Interviewer: The target is a conjugal transfer protein, or possibly one domain of it: MNTKIRSRTSFPRVLEENLYQAYQEGKRSVDFLLLFPVSEQERDQIILQVKSYSVVLDAKWRFGTVLFTAYIRH

The starting antibody Fv, with heavy chain (HC) and light chain (LC) each numbered sequentially, is: VH: QVQLVQSGAEVKKPGSSVKVSCKASGGGSVNYIDSWVRQAPGQGLEWMGGISNISGTTNYAQKFQGRVTITADESTSTAYMELSSLRSEDTAVYYCARTFTPNGSPGPFRIWGQGTMVTVSS VL: DIQMTQSPSTLSASVGDRVTITCRASQSISNWLAWYQQKPGKAPKLLIYKADWLPSGVPSRFSGSGSGTEFTLTISSLQPDDFATYYCQQYYTAVLTFGGGTKVEIK

A model of the two together, with the target as the first chain:
């Protein structure tokens, strides 16, 4: 697991920094593990937020977890 | 890694024009703004203007309005800054810098070119 | 245009000192403020944006604070690598402006 996000408060910053760093480094993907619980509605909103970044091709939750992968343009 | 690489140093006469290029290496199609920032010897940073790749919209500092033209060629991943009617006060290092943006909104300069020295002398 | 005023213009300090640099905007810019570090002969480097967000790879001894019109950059324990010139920059409007810079010199 590459990136842990500890709170809703830190989520936007940690997300953005790791997405742009992955893009700058030429990585194909980056994994995020949330260390706080999320509802099904929050899971959907998180994917929409992550996909709003133009550096992101796609984003998906690993089934049954609070881990998601962002797939990065190269 | 994504880098911005600028054209080489130039020596120009007063009244002429200069066109500096800034080529992005790496990366796919993403949303960004390319800006131009200059720095005269011993002086601070001065934003000149920028261009969005989303809409092609340009914004210029009022000081440079009418003398600066910023363009981009998406097929070569290259931005250009042309400054006309040069005077000795335009002697500076010219930087390009990139902002990543979801929608064309302003943001911080995350990536900088190496700078291009332009010397204007009679 | 929004004027950005930095103070001090020059600061002498020793390794290990706590250093604070101030930036003031002529009107509210919310938190749309960045800080850059520049060493002689080199391009600037982004240190902080959105007033207090650190990009990846920036040492944690750097911190930012403020909103509205008053902003600070703090270096909690100055290191030899931190002797440089620091610039603030607003990006609240599409017409961007920098502060005049603060040179941090070895005492």
């Amino acid at each position: 697991m590459n990136t842990k996000i500890r709170s809703r408060t830190s989520f936007p910053r940690v997300l953005e920094e790791n997405l742009y760093q992955a893009y700058q480094e030429g990585k194909r993907s980056v994994d995020f593990l949330l260390l706080f619980p999320v509802s099904e509605q929050e899971r959907d909103q998180i994917i929409l937020q992550v996909k709003s970044y133009s550096v992101v091709l796609d984003a998906k939750w690993r089934f049954g977890t609070v881990l998601f992968t962002a797939y990065i343009r190269h | 890694q994504v880098q911005l690489v600028q054209s080489g140093a130039e020596v120009k006469k007063p009244g002429s024009s200069v066109k500096v290029s800034c080529k992005a290496s790496g990366g796919g199609s993403v949303n960004y703004i390319d800006s131009w920032v200059r720095q005269a010897p011993g002086q601070g940073l001065e934003w000149m203007g920028g261009i969005s790749n989303i809409s092609g919209t340009t914004n210029y500092a009022q000081k440079f309005q009418g003398r600066v033209t910023i363009t981009a060629d998406e097929s070569t991943s290259t931005a250009y800054m042309e400054l006309s009617s040069l005077r000795s006060e335009d002697t500076a290092v010219y930087y390009c810098a990139r902002t990543f943006t979801p929608n064309g909104s302003p943001g911080p300069f995350r990536i900088w070119g190496q700078g291009t020295m332009v010397t204007v002398s009679s | 245009d929004i004027q950005m005023t930095q103070s001090p213009s020059t600061l002498s300090a020793s390794v290990g000192d706590r250093v604070t640099i101030t930036c003031r905007a002529s009107q509210s810019i919310s938190n749309w403020l960045a800080w850059y570090q520049q060493k002689p002969g080199k391009a600037p480097k982004l240190l902080i944006y959105k007033a207090d967000w650190l990009p990846s790879g920036v040492p944690s001894r750097f911190s930012g604070s403020g909103s509205g019109t008053e902003f600070t950059l703090t270096i909690s324990s100055l290191q030899p690598d931190d002797f440089a010139t620091y610039y603030c920059q607003q990006y609240y409007t599409a017409v961007l402006t920098f502060g005049g810079g603060t040179k941090v010199e070895i005492k």

Designer: All the structures and binding effects here come from calculation rather than measurement.

Interviewer: The first round changes LC tyrosine 49 to arginine. What happens?

Designer: It is predicted to be very harmful, so the starting design remains the template. This framework tyrosine hydrogen-bonds to the target's Glu16 and Glu17 and lies against Glu17. Arginine might seem a natural partner for two acids, yet the complex can no longer be modelled reliably. The site may need the ring's shape more than a positive charge.

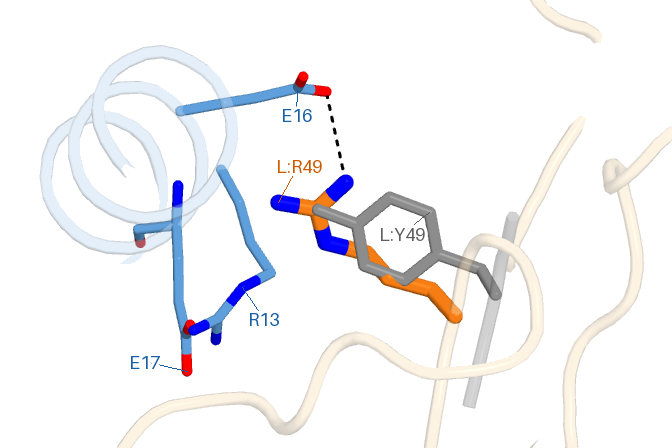
LC tyrosine 49 to arginine, with the old side chain in gray, the new one in orange, and the target's Arg13, Glu16 and Glu17 in blue. Only one of the repeated predictions is pictured each time, with dashes for its possible hydrogen bonds; the discussion ignores those that don't recur across predictions.

Interviewer: What about HC arginine 110 to isoleucine?

Designer: The calculation strongly disfavors it. Arg110, in CDR-H3, forms salt bridges with the target's Glu16 and Glu17 and rests on its Tyr20. Isoleucine is short and uncharged, and no dependable binding pose emerges with it. I infer that the charge pairing helps anchor the antibody.

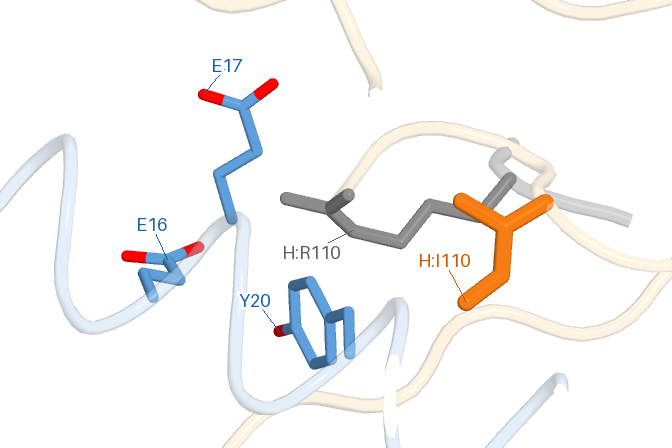
HC arginine 110 to isoleucine, shown with target residues Glu16, Glu17 and Tyr20.

Interviewer: And HC asparagine 103 to serine, in the same loop?

Designer: That is superior by the score and becomes the template. Neither residue holds a steady contact with the target, but the neighbors shift: HC Phe100 gains packing on the target's Val55, and HC Pro102 on its Tyr53. Meanwhile HC Gly28 loses a backbone hydrogen bond to target His74, HC Val30 leaves target Arg73, and LC Ser56 stops packing on target Gln21. The benefit seems indirect, perhaps from a better-seated CDR-H3.

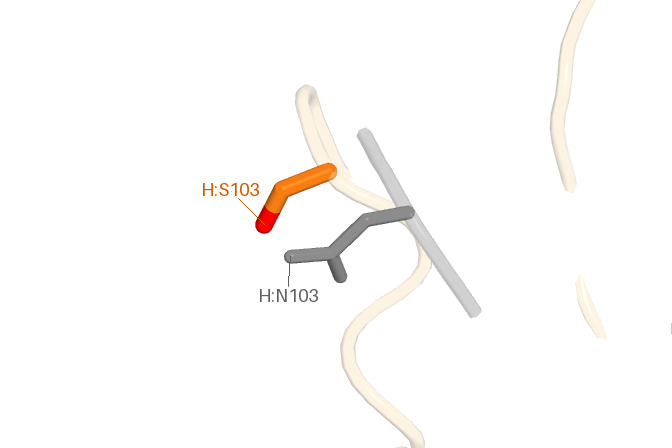
HC asparagine 103 to serine, with no target residue near enough to draw.

Interviewer: How does LC serine 56 to tyrosine fare?

Designer: It is predicted to be helpful, and the template takes it on. Serine at this CDR-L2 position makes a backbone hydrogen bond to the target's Glu17. Tyrosine keeps that, lies against Arg13, Glu17 and Asn18 on the target's helix, and hydrogen-bonds to Asn18. A broad ring with a polar tip probably covers surface that serine cannot reach.

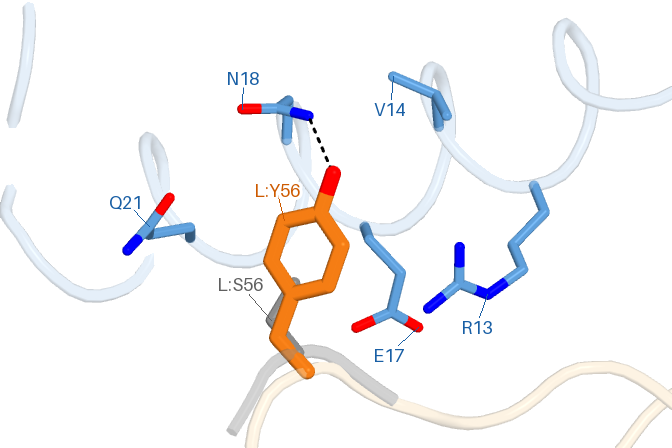
LC serine 56 to tyrosine, amid the target's Arg13, Val14, Glu17, Asn18 and Gln21.

Interviewer: Next door, what does LC proline 55 to serine do?

Designer: By the score it is far inferior. Both residues only graze the target's Glu17, so the differences lie elsewhere. HC Phe100 loses the target's Leu19 and Val55, and HC Val2 loses its backbone hydrogen bond to target Gln24. HC Gly28, Val30 and Ile111 pick up contacts with target Tyr23, Ser54 and Gln24 respectively, apparently without compensating. Proline's rigid ring may hold CDR-L2 in a useful shape.

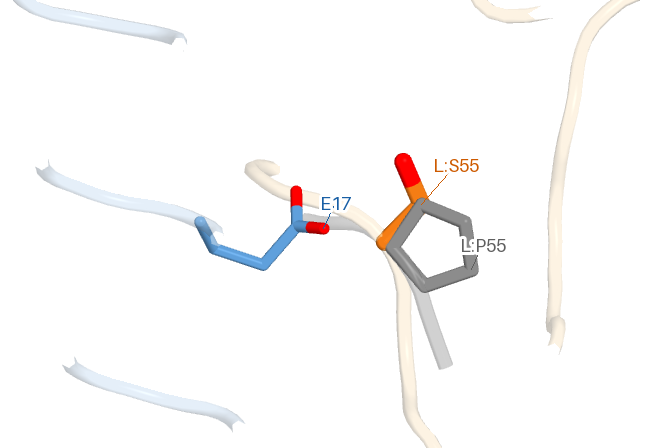
LC proline 55 to serine, beside the target's Glu17.

Interviewer: Suppose the change is LC proline 55 to arginine instead?

Designer: The calculation disfavors that too, though less heavily. Arginine does pack against the target's Glu17, LC Tyr49 gains a hydrogen bond to target Glu16, and HC Val30 and Ile111 make the same gains as with serine. But the same HC Phe100 and Val2 contacts disappear. Two very different replacements sharing those losses suggests that proline supports the overall fit, so it stays.

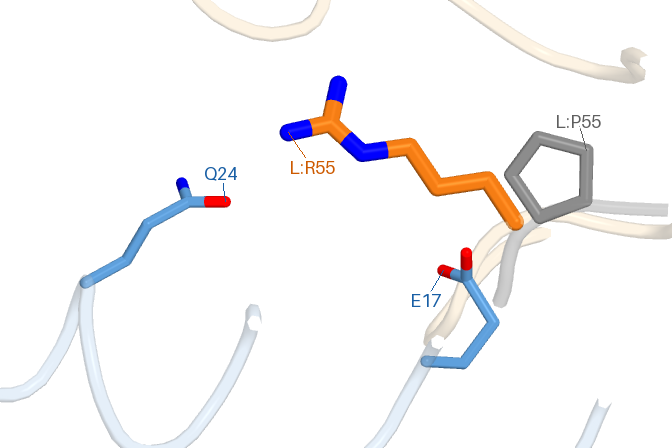
LC proline 55 to arginine, with the target's Glu17 and Gln24.

Interviewer: What comes of LC tyrosine 56 to arginine?

Designer: The prediction is that it is harmful. Arginine preserves the hydrogen bonds to the target's Glu17 and Asn18, but trades the ring's packing on Arg13, Glu17 and Asn18 for a contact with Gln21. Since the hydrogen bonds survive, that packing is probably what makes tyrosine preferable.

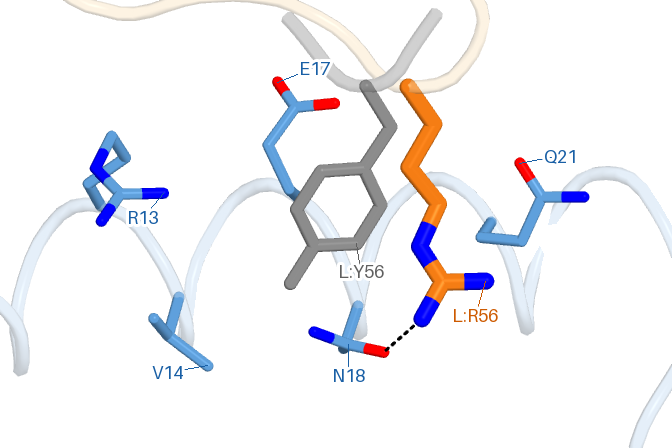
LC tyrosine 56 to arginine, among target residues Arg13, Val14, Glu17, Asn18 and Gln21.

Interviewer: This round pairs HC arginine 110 to lysine with LC tyrosine 49 to glutamate. What is the result?

Designer: Together they are strongly disfavored by the calculation. Both original residues engage the target's Glu16 and Glu17, and the variant has no trustworthy pose. Glutamate would put a negative charge beside two acids, while lysine keeps the positive charge but lacks arginine's broad hydrogen-bonding head. Either could contribute, and this round cannot separate them.

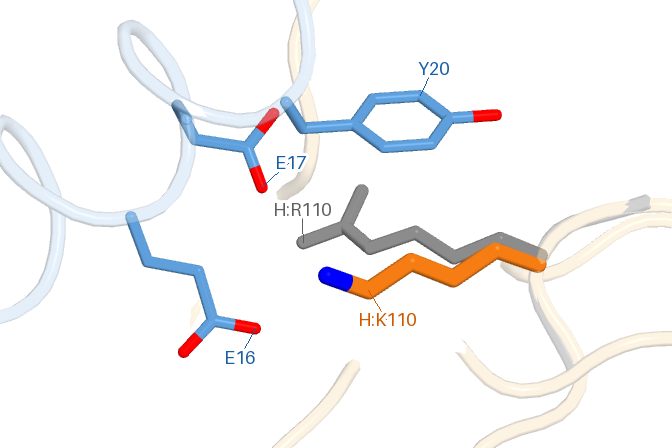
HC arginine 110 to lysine, with the variant laid onto the earlier pose near the target's Glu16, Glu17 and Tyr20.

Interviewer: And LC tyrosine 49 to arginine together with LC leucine 54 to tryptophan?

Designer: This pair is predicted to be very harmful. In the template, Tyr49 sits against the target's Glu16 and Glu17, and the backbone of Leu54, in CDR-L2, hydrogen-bonds to its Arg13. With both replaced, the antibody's placement is uncertain. Arginine 49 alone has that effect on the starting design, so we learn little about tryptophan except that it offers no rescue.

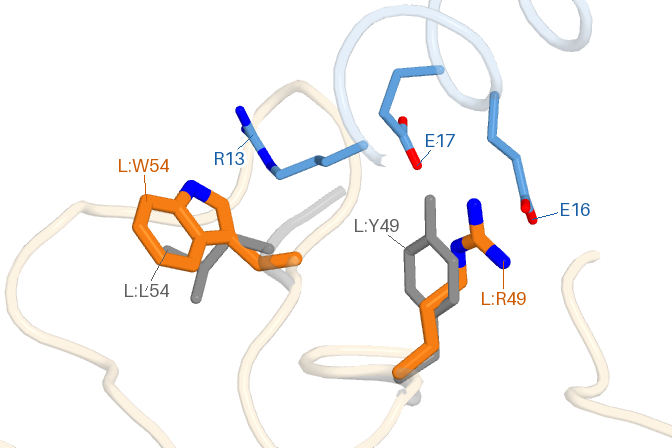
LC tyrosine 49 to arginine and leucine 54 to tryptophan, laid onto the earlier pose beside the target's Arg13, Glu16 and Glu17.

Interviewer: Over in CDR-H1, how does HC serine 29 to aspartate do?

Designer: It is inferior by the score, and serine stays. Serine only brushes the target's Arg73 and His74. Aspartate could in principle pair with Arg73, but it too merely brushes that residue, with no salt bridge. These faint contacts do not explain the decline.

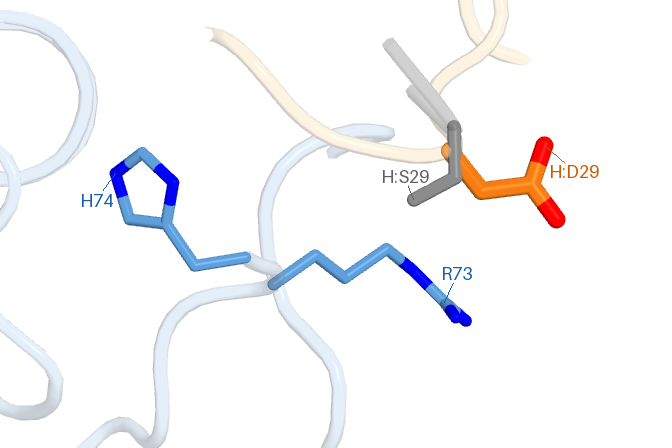
HC serine 29 to aspartate, near the target's Arg73 and His74.

Interviewer: What about HC proline 102 to histidine?

Designer: The calculation disfavors it. Proline packs on the target's Tyr53, and histidine keeps that while adding packing and a hydrogen bond with target Ser52. HC Val30 and LC Tyr49 also gain contacts. However, HC Phe100 comes away from target Leu19 and Val55, and HC Val2 loses its bond to target Gln24, just as when LC Pro55 is replaced. The local gain seems to cost a better fit elsewhere.

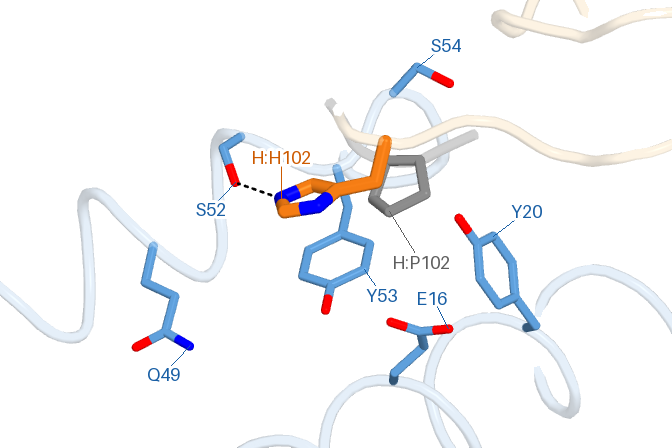
HC proline 102 to histidine, with target residues including Ser52, Tyr53 and Ser54.

Interviewer: How about LC leucine 54 to phenylalanine, on its own?

Designer: It comes out far inferior by the score. The backbone hydrogen bond to the target's Arg13 goes, leaving only glancing contact with Arg13 and Glu17, and HC Phe100 loses target Leu19. A side chain can matter even when the contact is through the backbone: the bulkier ring may nudge the loop out of position.

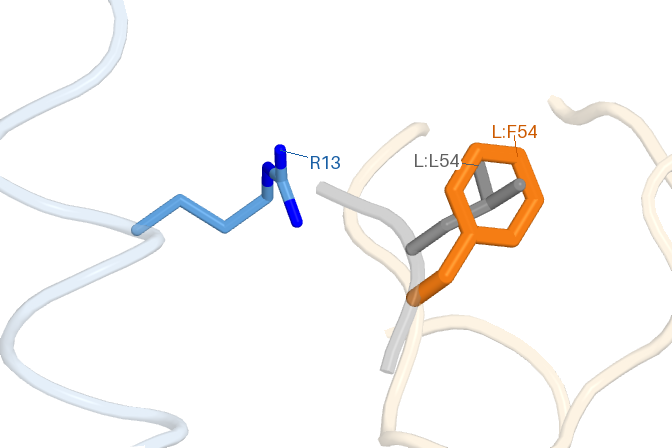
LC leucine 54 to phenylalanine, next to the target's Arg13.

Interviewer: Now HC valine 30 to isoleucine comes with HC threonine 101 to glycine. What follows?

Designer: The combination is predicted to be very helpful and becomes the template. Valine, in CDR-H1, packs on the target's Tyr23, Val55 and Arg73, and the slightly larger isoleucine reaches Ser54 as well. Threonine, in CDR-H3, only skims target Ser54, while glycine skims Glu16 and Tyr53. HC Gln1 also gains a hydrogen bond to target Gln24. Isoleucine may fill its space better, and glycine may let its loop settle closer, but neither change can be credited alone.

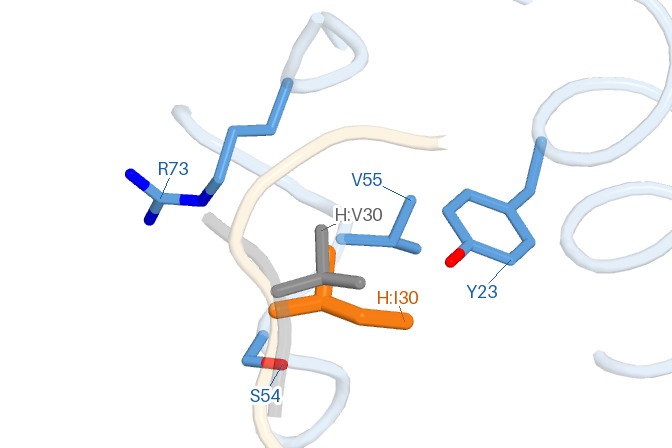
HC valine 30 to isoleucine, against the target's Tyr23, Ser54, Val55 and Arg73.

Interviewer: What happens with HC serine 103 to lysine?

Designer: It is predicted to be harmless but no real help, so the template keeps serine. By now Ser103 hydrogen-bonds to the backbone of the target's Ser52 through both its own backbone and its side chain. Lysine retains the backbone bond, drops the other and packs on target Ser54, which HC Asn31 stops doing. The exchanges appear to balance.

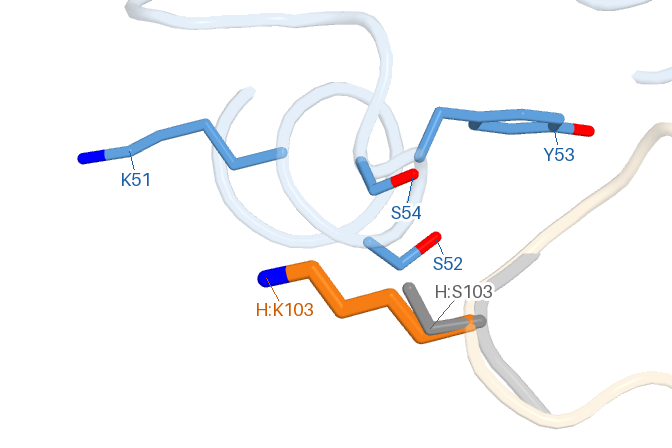
HC serine 103 to lysine, alongside the target's Lys51, Ser52, Tyr53 and Ser54.

Interviewer: And LC tyrosine 49 to isoleucine?

Designer: That is heavily disfavored by the calculation. Tyrosine packs on the target's Glu16 and Glu17 and hydrogen-bonds to Glu17. With isoleucine the antibody shifts its pose, leaving this residue just grazing target Gln24. The hydrogen bonds from HC Gln1 to target Gln24 and from LC Leu54 to target Arg13 are lost too. Hydrophobic bulk seems no substitute for a ring bearing a hydroxyl.

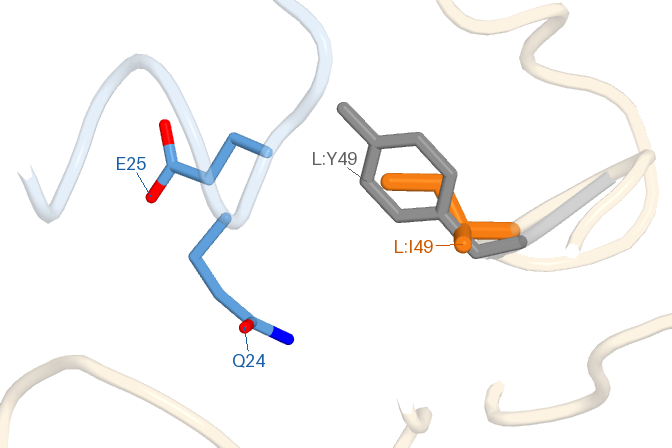
LC tyrosine 49 to isoleucine, with the old binder laid onto the new pose near the target's Gln24 and Glu25.

Interviewer: Which design is best overall?

Designer: The one carrying HC valine 30 to isoleucine, HC threonine 101 to glycine, HC asparagine 103 to serine and LC serine 56 to tyrosine. It is far superior to the start by the score, and its interface is predicted with confidence.

Its sequence is: VH: QVQLVQSGAEVKKPGSSVKVSCKASGGGSINYIDSWVRQAPGQGLEWMGGISNISGTTNYAQKFQGRVTITADESTSTAYMELSSLRSEDTAVYYCARTFGPSGSPGPFRIWGQGTMVTVSS VL: DIQMTQSPSTLSASVGDRVTITCRASQSISNWLAWYQQKPGKAPKLLIYKADWLPYGVPSRFSGSGSGTEFTLTISSLQPDDFATYYCQQYYTAVLTFGGGTKVEIK

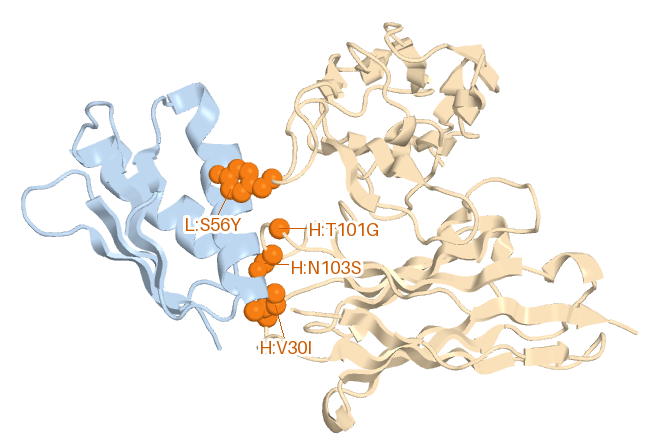
The whole final complex, with the target in pale blue, the binder in pale orange and the side chains that differ from the start as orange spheres.

Interviewer: So what does this target want from a binder?

Designer: The predictions favor meeting its helical Glu16 and Glu17 with arginine at HC 110 and tyrosine at LC 49. They also favor a tyrosine at LC 56, lying along the target's Glu17 and Asn18, while LC Trp53 covers its Pro12 and Arg13.

Beside that polar patch, the modelled interface relies on hydrophobic packing. HC Phe100 meets the target's Leu19, Tyr20, Tyr23, Tyr53 and Val55, and HC Ile30, favored together with Gly101, meets its Tyr23 and the loop residues Ser54, Val55 and Arg73. HC Gln1 and Val2 hold target Gln24, and either serine or lysine suits HC 103.

The predictions argue against replacing LC Pro55 or HC Pro102, putting an aromatic ring at LC 54, or adding a charge just because an opposite one lies nearby. Above all, they favor keeping HC Arg110 and LC Tyr49, since every variant that alters either loses or shifts the predicted pose.